Q: The target is a ricin B lectin domain-containing protein.

Target sequence: MTDSVGGSPADRAVTDGRYRIRNVGSGLLLEVAEASRRSGARIRLGTDDGSDAQLWQLVAVHPGGALFHVENAGSGKRLDVTGASPEDGVPIQQWSANAFGAQEWLLEAHVDAPETYTVTSFISGKPLTAPEAPDGVVQQWEDVDSPTQWWRFERQG

Starting minibinder: DLENMKLTFPQSLEILKPYITDSPSDRRTIPDIGAFQNPDGTLTEKGHKIFLIAYKRKRKQYLKRQ

Predicted complex (target, then binder):
């Protein structure tokens, strides 16, 4: 059940690779809405449908570091804070690759669950957060230490 | 206060020390802070910001577990 990850600490660390990214609070996967290939498309949560819209390539900004670019396999676009905004509730989107901090995400393991991560925007300092509304979009929000802000990275290759 | 301090990498580690663990995640985060230093050993704006993000989260989680 929970043994899909490797047995050693090195095997459990999130490194460069391809992942499905699952919200702990809902059990749903991070995906690009409508499998869009457009910049500005919203990020939502969905049930596993096997699509590349739910598959993410992580590339460390500094080799061996915990700051990552997070690229959608379906679109080639990166997880991005809309308008590089610092505010709570700002939707997360995909956007064409650029050099700005709105596309950089710090991954840190939760202290009591090392296979569970917070995913914090470098630009805003706020974690990736599942929406409260059933049809809402993924957003950033201040850290409230909630399962809505906790993510599991399921390595796919 | 920390937001406005000009810190070196060793100083940032001393501040983090009570709150960090020897986990694989921390082993990746800490060198990330150190990757962004000015020639005089102070953290660049980027390094300092990574430090602040890590500090706030790790301190919050530490205090919650006390």
């Amino acid at each position: 059940m929970t043994d899909s990850v490797g047995g050693s600490p090195a095997d459990r660390a999130v490194t460069d690779g391809r992942y499905r990214i699952r919200n702990v609070g809902s059990g749903l996967l991070l995906e690009v809405a409508e499998a869009s290939r457009r910049s500005g498309a919203r990020i939502r949560l969905g049930t596993d449908d096997g699509s590349d819209a739910q598959l993410w390539q992580l590339v460390a900004v500094h080799p061996g570091g915990a700051l990552f670019h997070v690229e959608n396999a379906g679109s080639g676009k990166r997880l991005d804070v809309t308008g590089a905004s610092p505010e709570d509730g700002v939707p997360i989107q995909q956007w064409s690759a650029n050099a700005f901090g709105a596309q950089e995400w710090l991954l840190e393991a939760h202290v009591d669950a090392p296979e569970t991560y917070t995913v914090t925007s470098f630009i805003s300092g706020k974690p990736l957060t599942a929406p409260e509304a059933p049809d809402g979009v993924v957003q950033q929000w201040e850290d409230v230490d909630s399962p809505t802000q906790w993510w599991r990275f399921e390595r796919q290759g | 206060d920390l937001e406005n301090m000009k810190l070196t990498f060793p100083q940032s580690l001393e501040i983090l020390k009570p709150y960090i663990t020897d986990s694989p995640s921390d082993r990746r985060t800490i060198p990330d802070i150190g990757a962004f230093q000015n020639p005089d050993g102070t953290l660049t704006e980027k390094g300092h910001k990574i430090f602040l993000i890590a500090y706030k989260r790790k301190r919050k989680q530490y205090l919650k577990r006390q």

A: All the structures and binding outcomes here are predictions from modelled complexes, not measurements.

Q: Would you expect mutating the binder's Arg57 to Tyr to loosen its hold on the target?

A: Yes, the predicted hold loosens, so the starting design remains the incumbent, the best so far. Arg57, in helix 3, forms salt bridges with the target's Glu108 and Asp143 and a hydrogen bond to its Thr118. Tyrosine only grazes target Asp143 and Asp145, and the binder shifts position. A neutral ring seems a poor substitute for a positive charge among these acidic residues.

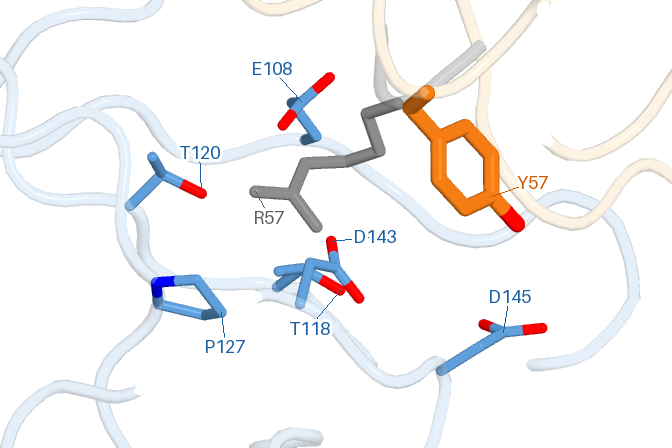
Arg57 to Tyr, with the old side chain gray, the new one orange, and target residues including Glu108, Thr118, Asp143 and Asp145 blue. Here and below, any dashes link polar atoms that lie close in one sampled model; a bond that most other predictions lack is treated as absent in the text.

Q: How does the Ile53 to Asn design bind compared with the incumbent?

A: It is predicted to bind far more weakly. Ile53, in helix 3, nestles against the target's Leu106, Thr120, Phe122 and Gly125. Asparagine trades that packing for a hydrogen bond to the backbone of Phe122, and the binder moves. This largely nonpolar patch probably needs a hydrophobic partner.

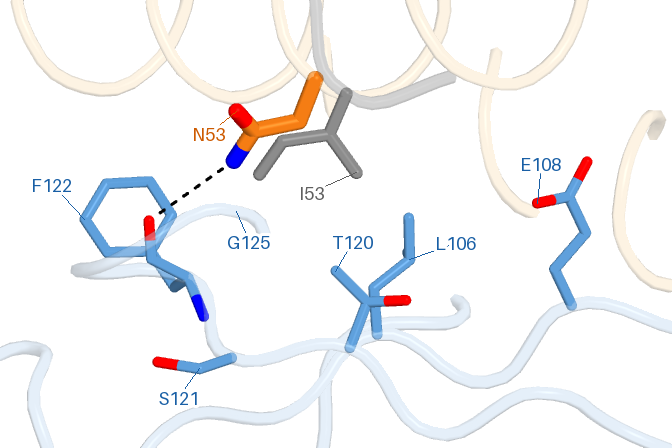
Ile53 to Asn, with target residues including Leu106, Thr120, Phe122 and Gly125.

Q: Would you expect Lys60 to Glu to destabilise the complex?

A: Yes, the modelled complex is greatly destabilised. Lys60, in helix 3, rests against the target's Asp143 and hydrogen-bonds to its backbone. Glutamate makes no lasting contact, and the binder shifts, its Ser25 leaving target Ala109. Repulsion from the acidic loop around target Asp143 is a plausible cause.

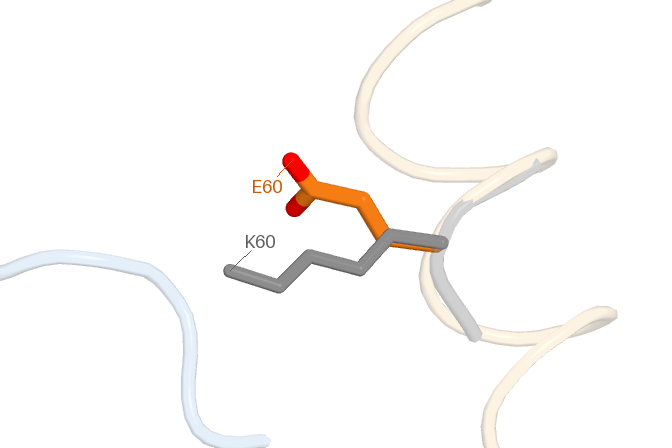
Lys60 to Glu, with the old binder overlaid on the new pose and no target residue near enough to draw.

Q: Would Lys60 to Val loosen the hold?

A: Yes, it loosens in the prediction, though less than with glutamate. Valine also gives up target Asp143, and the binder's Ile53 loses touch with target Thr120. Together, these designs suggest that losing lysine's reach and charge is costly, and that a negative charge adds to the cost.

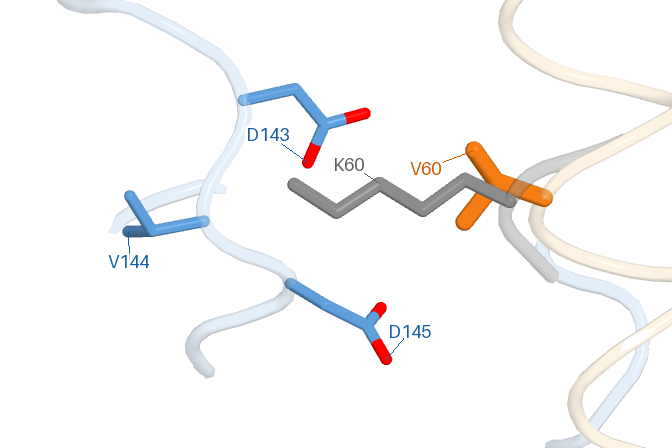
Lys60 to Val, with target Asp143, Val144 and Asp145.

Q: Describe how the Ala35 to Asp design binds compared with the incumbent.

A: Its computed binding is much weaker. Ala35, in helix 2, sits against the target's His62. Aspartate leaves that residue and merely brushes target Pro63, Gly64 and Gly65. The binder's Phe36 now meets His62, while its Arg28 comes away from Gly64. A carboxylate may be hard to accommodate so close to this loop.

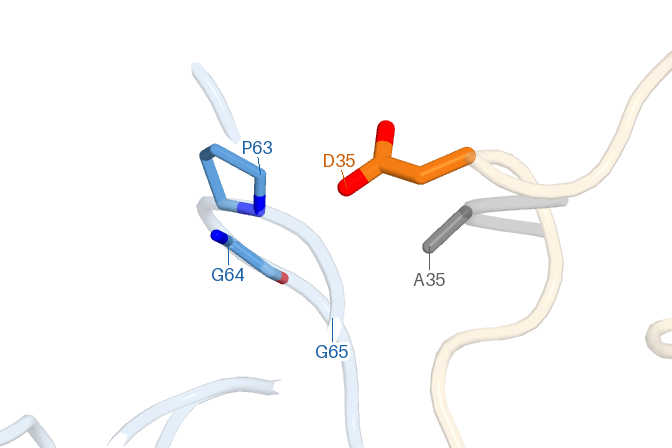
Ala35 to Asp, with the old binder overlaid on the new pose beside target Pro63, Gly64 and Gly65.

Q: Would you expect Lys58 to His to destabilise the complex?

A: No, the complex is predicted to be stabilised, and this design becomes the incumbent. Lys58, in helix 3, forms a salt bridge with the target's Glu108, which histidine replaces with a hydrogen bond. The binder's Thr29 also gains a hydrogen bond to Glu108, and its Arg57 bonds to that residue's backbone. This network appears to outweigh the drawbacks: binder Asp26 now lies near the like-charged Glu108, and Arg57 loses its salt bridge to target Asp143.

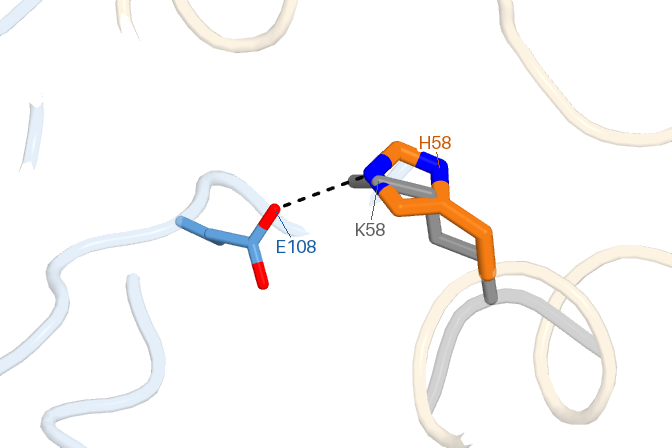
Lys58 to His, with target Glu108.

Q: Would you expect His58 to Phe to loosen the hold?

A: Yes, the modelled hold loosens sharply, so His58 stays. Phenylalanine retains a ring but cannot hydrogen-bond to the target's Glu108, and hardly reaches it. The binder's Arg28 also loses a salt bridge with target Asp16, and both it and binder Asp32 lose bonds to the backbone of target Ala66. Since lysine and histidine both engage Glu108, a hydrogen-bond donor seems to matter here.

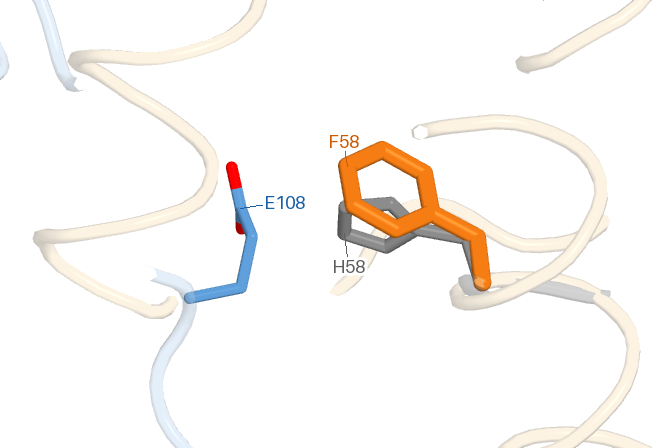
His58 to Phe, with target Glu108.

Q: How does the Arg28 to Tyr design compare with the incumbent?

A: It is expected to bind more weakly. Arg28, in helix 2, lies along the target's Ala13, Thr15 and the loop from Gly64 to Ala66. It hydrogen-bonds to the backbone at target Val14, Gly65 and Ala66, and pairs with Asp16. With tyrosine, the binder settles differently: the ring meets target His110 and Thr118, with hydrogen bonds to Asp145 and Trp150. These apparently do not make up for arginine's grip on the loops.

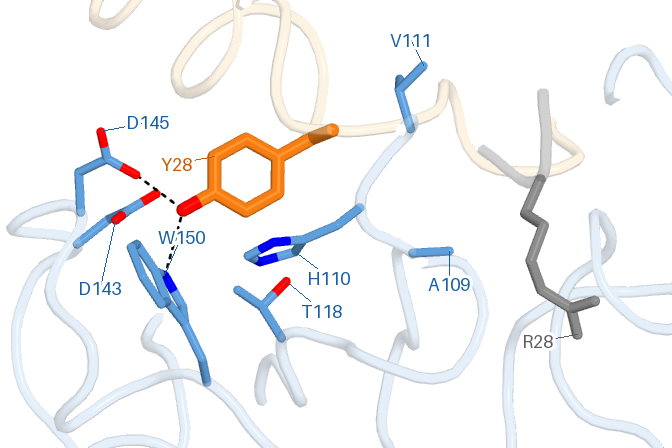
Arg28 to Tyr, with the old binder overlaid on the new pose near target His110, Thr118, Asp145 and Trp150.

Q: Would Arg28 to Phe destabilise the complex?

A: Yes, predicted stability falls. The binder shifts again, and phenylalanine lies against the target's Glu108, Ala109, His110, Thr118 and Trp150 instead of arginine's partners. As with tyrosine, binder Pro24 leaves target Asp11, Arg12 and Ala13. Both rings find new contacts, but neither seems able to keep helix 2 in place.

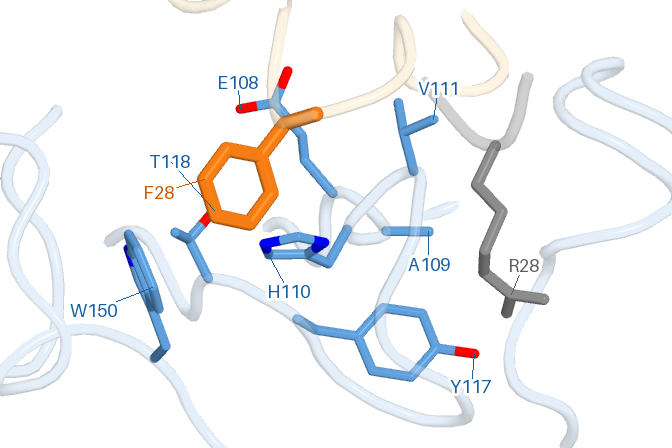
Arg28 to Phe, with the old binder overlaid on the new pose near target Glu108, Ala109, His110, Thr118 and Trp150.

Q: Would you expect Asp1 to Ser to loosen the hold?

A: No, the predicted hold tightens, and Ser1 joins His58 in the new incumbent. This position is in a loop at the binder's amino terminus, where neither residue keeps contact with the target. Elsewhere, binder Arg28 loses its backbone hydrogen bond with target Ala66. The mutation removes a negative charge, but the contacts do not explain the gain.

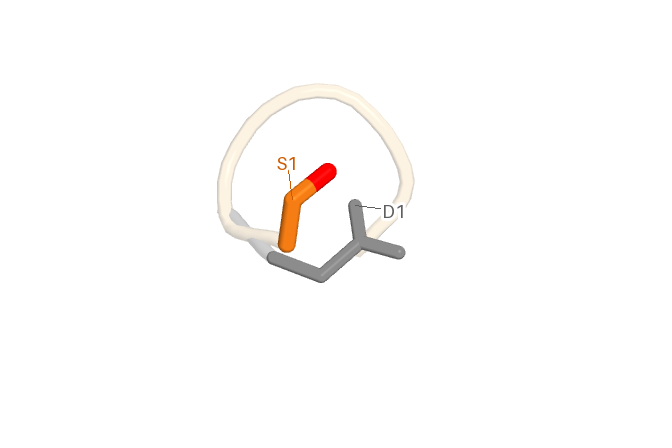
Asp1 to Ser, with no target residue near enough to draw.

Q: Describe how the Arg28 to Ala design binds compared with the incumbent.

A: It binds more weakly in the model. Alanine makes a backbone hydrogen bond with the target's Ala66, but gives up arginine's bonds to target Val14, Gly65 and Asp16. The binder's Pro24 and Ser25 also part from target Ala13 and Ala109, respectively. Even without a bulky ring, then, losing the long, charged side chain appears costly.

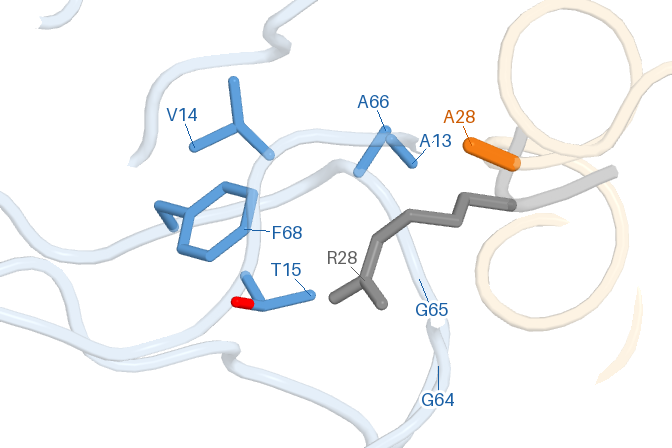
Arg28 to Ala, with target residues including Val14, Thr15, Gly64, Gly65 and Ala66.

Q: Would you expect Arg65 to Pro to destabilise the complex?

A: Yes, a large loss of stability is predicted. Arg65, near the end of helix 3, leans on the target's Val111, whereas proline has no persistent partner. That lost contact hardly explains so large an effect. Proline lacks the backbone amide hydrogen that a helix uses, so it may also disturb the helix end.

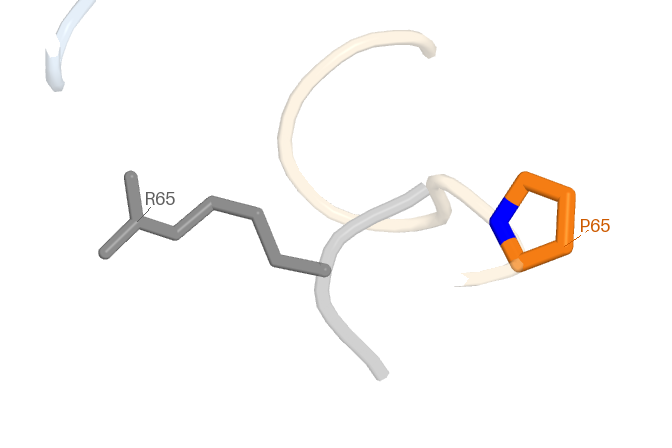
Arg65 to Pro, with the old binder overlaid on the new pose and no target residue near enough to draw.

Q: Would Arg28 to Ile loosen the hold?

A: Yes, the computed hold is far looser. Isoleucine loses arginine's contacts around target Val14 and Gly65, and only skims target Glu108 as the binder moves. Binder Pro24 and Ser25 lose contacts too. Like the other replacements, it lacks arginine's charged tip, and its branching near the backbone may be an added burden in the helix.

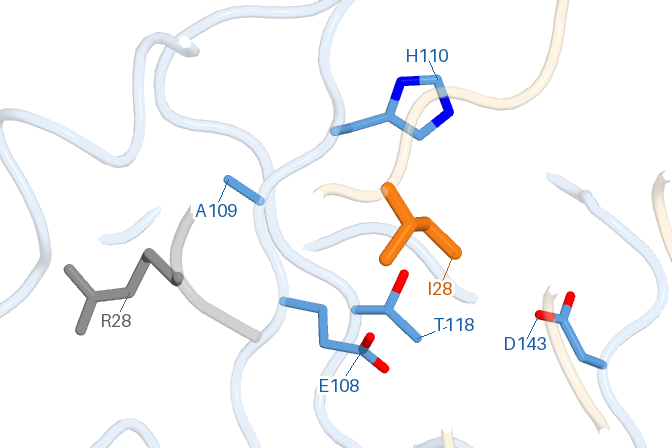
Arg28 to Ile, with the old binder overlaid on the new pose near target Glu108, Ala109, His110 and Thr118.

Q: How does the Ala35 to Ile design bind relative to the incumbent?

A: Much more weakly, according to the prediction. Isoleucine touches the target's His62 as alanine does, and binder Phe36 joins it there. However, binder Arg28 loses its hydrogen bond to target Val14, and binder Lys60 loses a salt bridge with target Asp143. With both aspartate and isoleucine faring badly, small size is probably what suits this position.

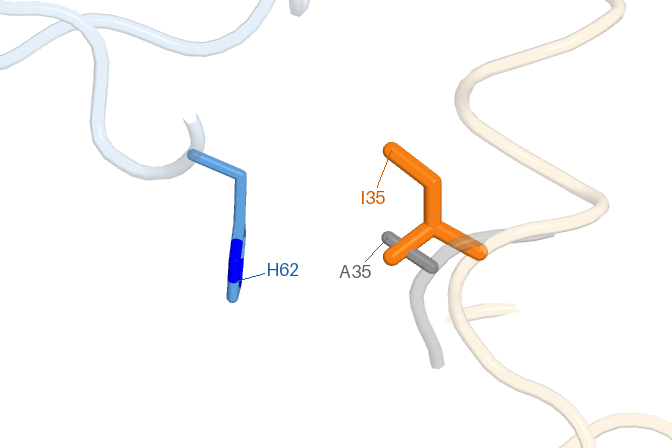
Ala35 to Ile, with target His62.

Q: Would you expect Pro31 to Ile to destabilise the complex?

A: No, the modelled complex is stabilised, and this becomes the incumbent, retaining Ser1 and His58. Pro31, in helix 2, has no regular contact with the target, while isoleucine reaches its Gly64. Binder Arg28 regains the backbone bond with target Ala66, although it loses the salt bridge to target Asp16. Isoleucine may cover the backbone that glycine leaves exposed, and removing proline may also steady the helix.

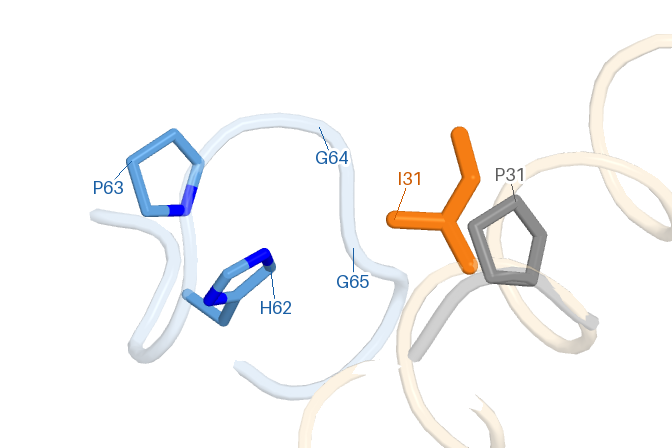
Pro31 to Ile, with target His62, Pro63, Gly64 and Gly65.

Q: Would you expect Arg65 to Lys to loosen the hold?

A: No, the predicted hold is about the same, and the incumbent keeps Arg65. Lysine exchanges arginine's packing against the target's Val111 for a salt bridge with neighbouring Asp112, apparently an even trade.

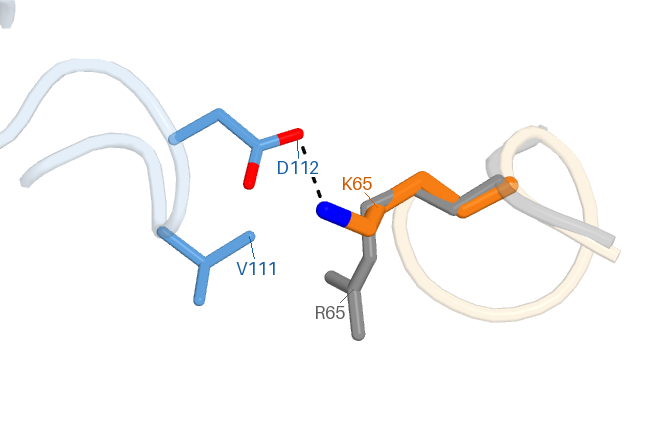
Arg65 to Lys, with target Val111 and Asp112.

Q: Describe how the Arg65 to His design binds compared with the incumbent.

A: It is predicted to bind about equally well, so the incumbent stands. Histidine keeps the contact with the target's Val111 and adds packing and a hydrogen bond to its Asp112, with no clear benefit. This position seems to accept several polar side chains, which fits the idea that proline's difficulty lies in the backbone.

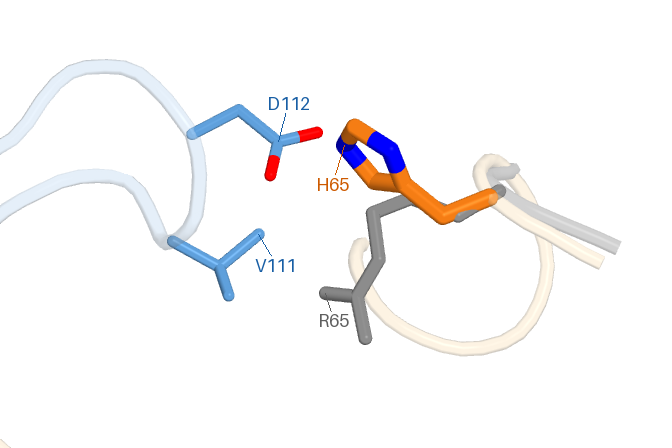
Arg65 to His, with target Val111 and Asp112.

Q: Which design is best overall?

A: The one combining Asp1 to Ser, Pro31 to Ile and Lys58 to His. It is predicted to bind far better than the starting design, and its interface is modelled with confidence.

Final sequence: SLENMKLTFPQSLEILKPYITDSPSDRRTIIDIGAFQNPDGTLTEKGHKIFLIAYKRHRKQYLKRQ

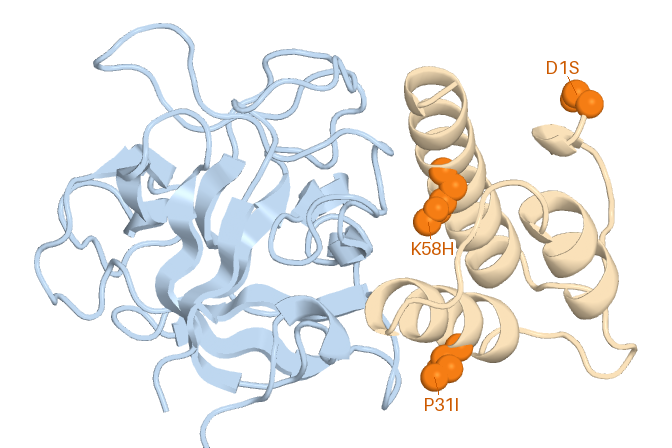
The whole final complex, with the target pale blue, the binder pale orange and the side chains that differ from the start as orange spheres.

Q: What does this target want from a binder?

A: On binder helix 2, the predictions favor arginine at 28 to bond to the backbone of target Val14 and Gly65, isoleucine at 31 against target Gly64, and a small alanine at 35 beside target His62.

On helix 3, they favor hydrophobic Ile53 over the target's Leu106 and Phe122, Arg57 and His58 as hydrogen-bond donors to its Glu108, and a long, positive Lys60 near its Asp143. Binder position 65 accepts arginine, lysine or histidine, and serine is preferred to aspartate at position 1 for reasons that remain unclear.

The predictions argue against swapping the binder's Arg28, Arg57 or His58 for phenylalanine or tyrosine where those are tried, shortening Arg28, enlarging Ala35, making Ile53 polar, putting a short or acidic residue at 60, or placing proline at 65.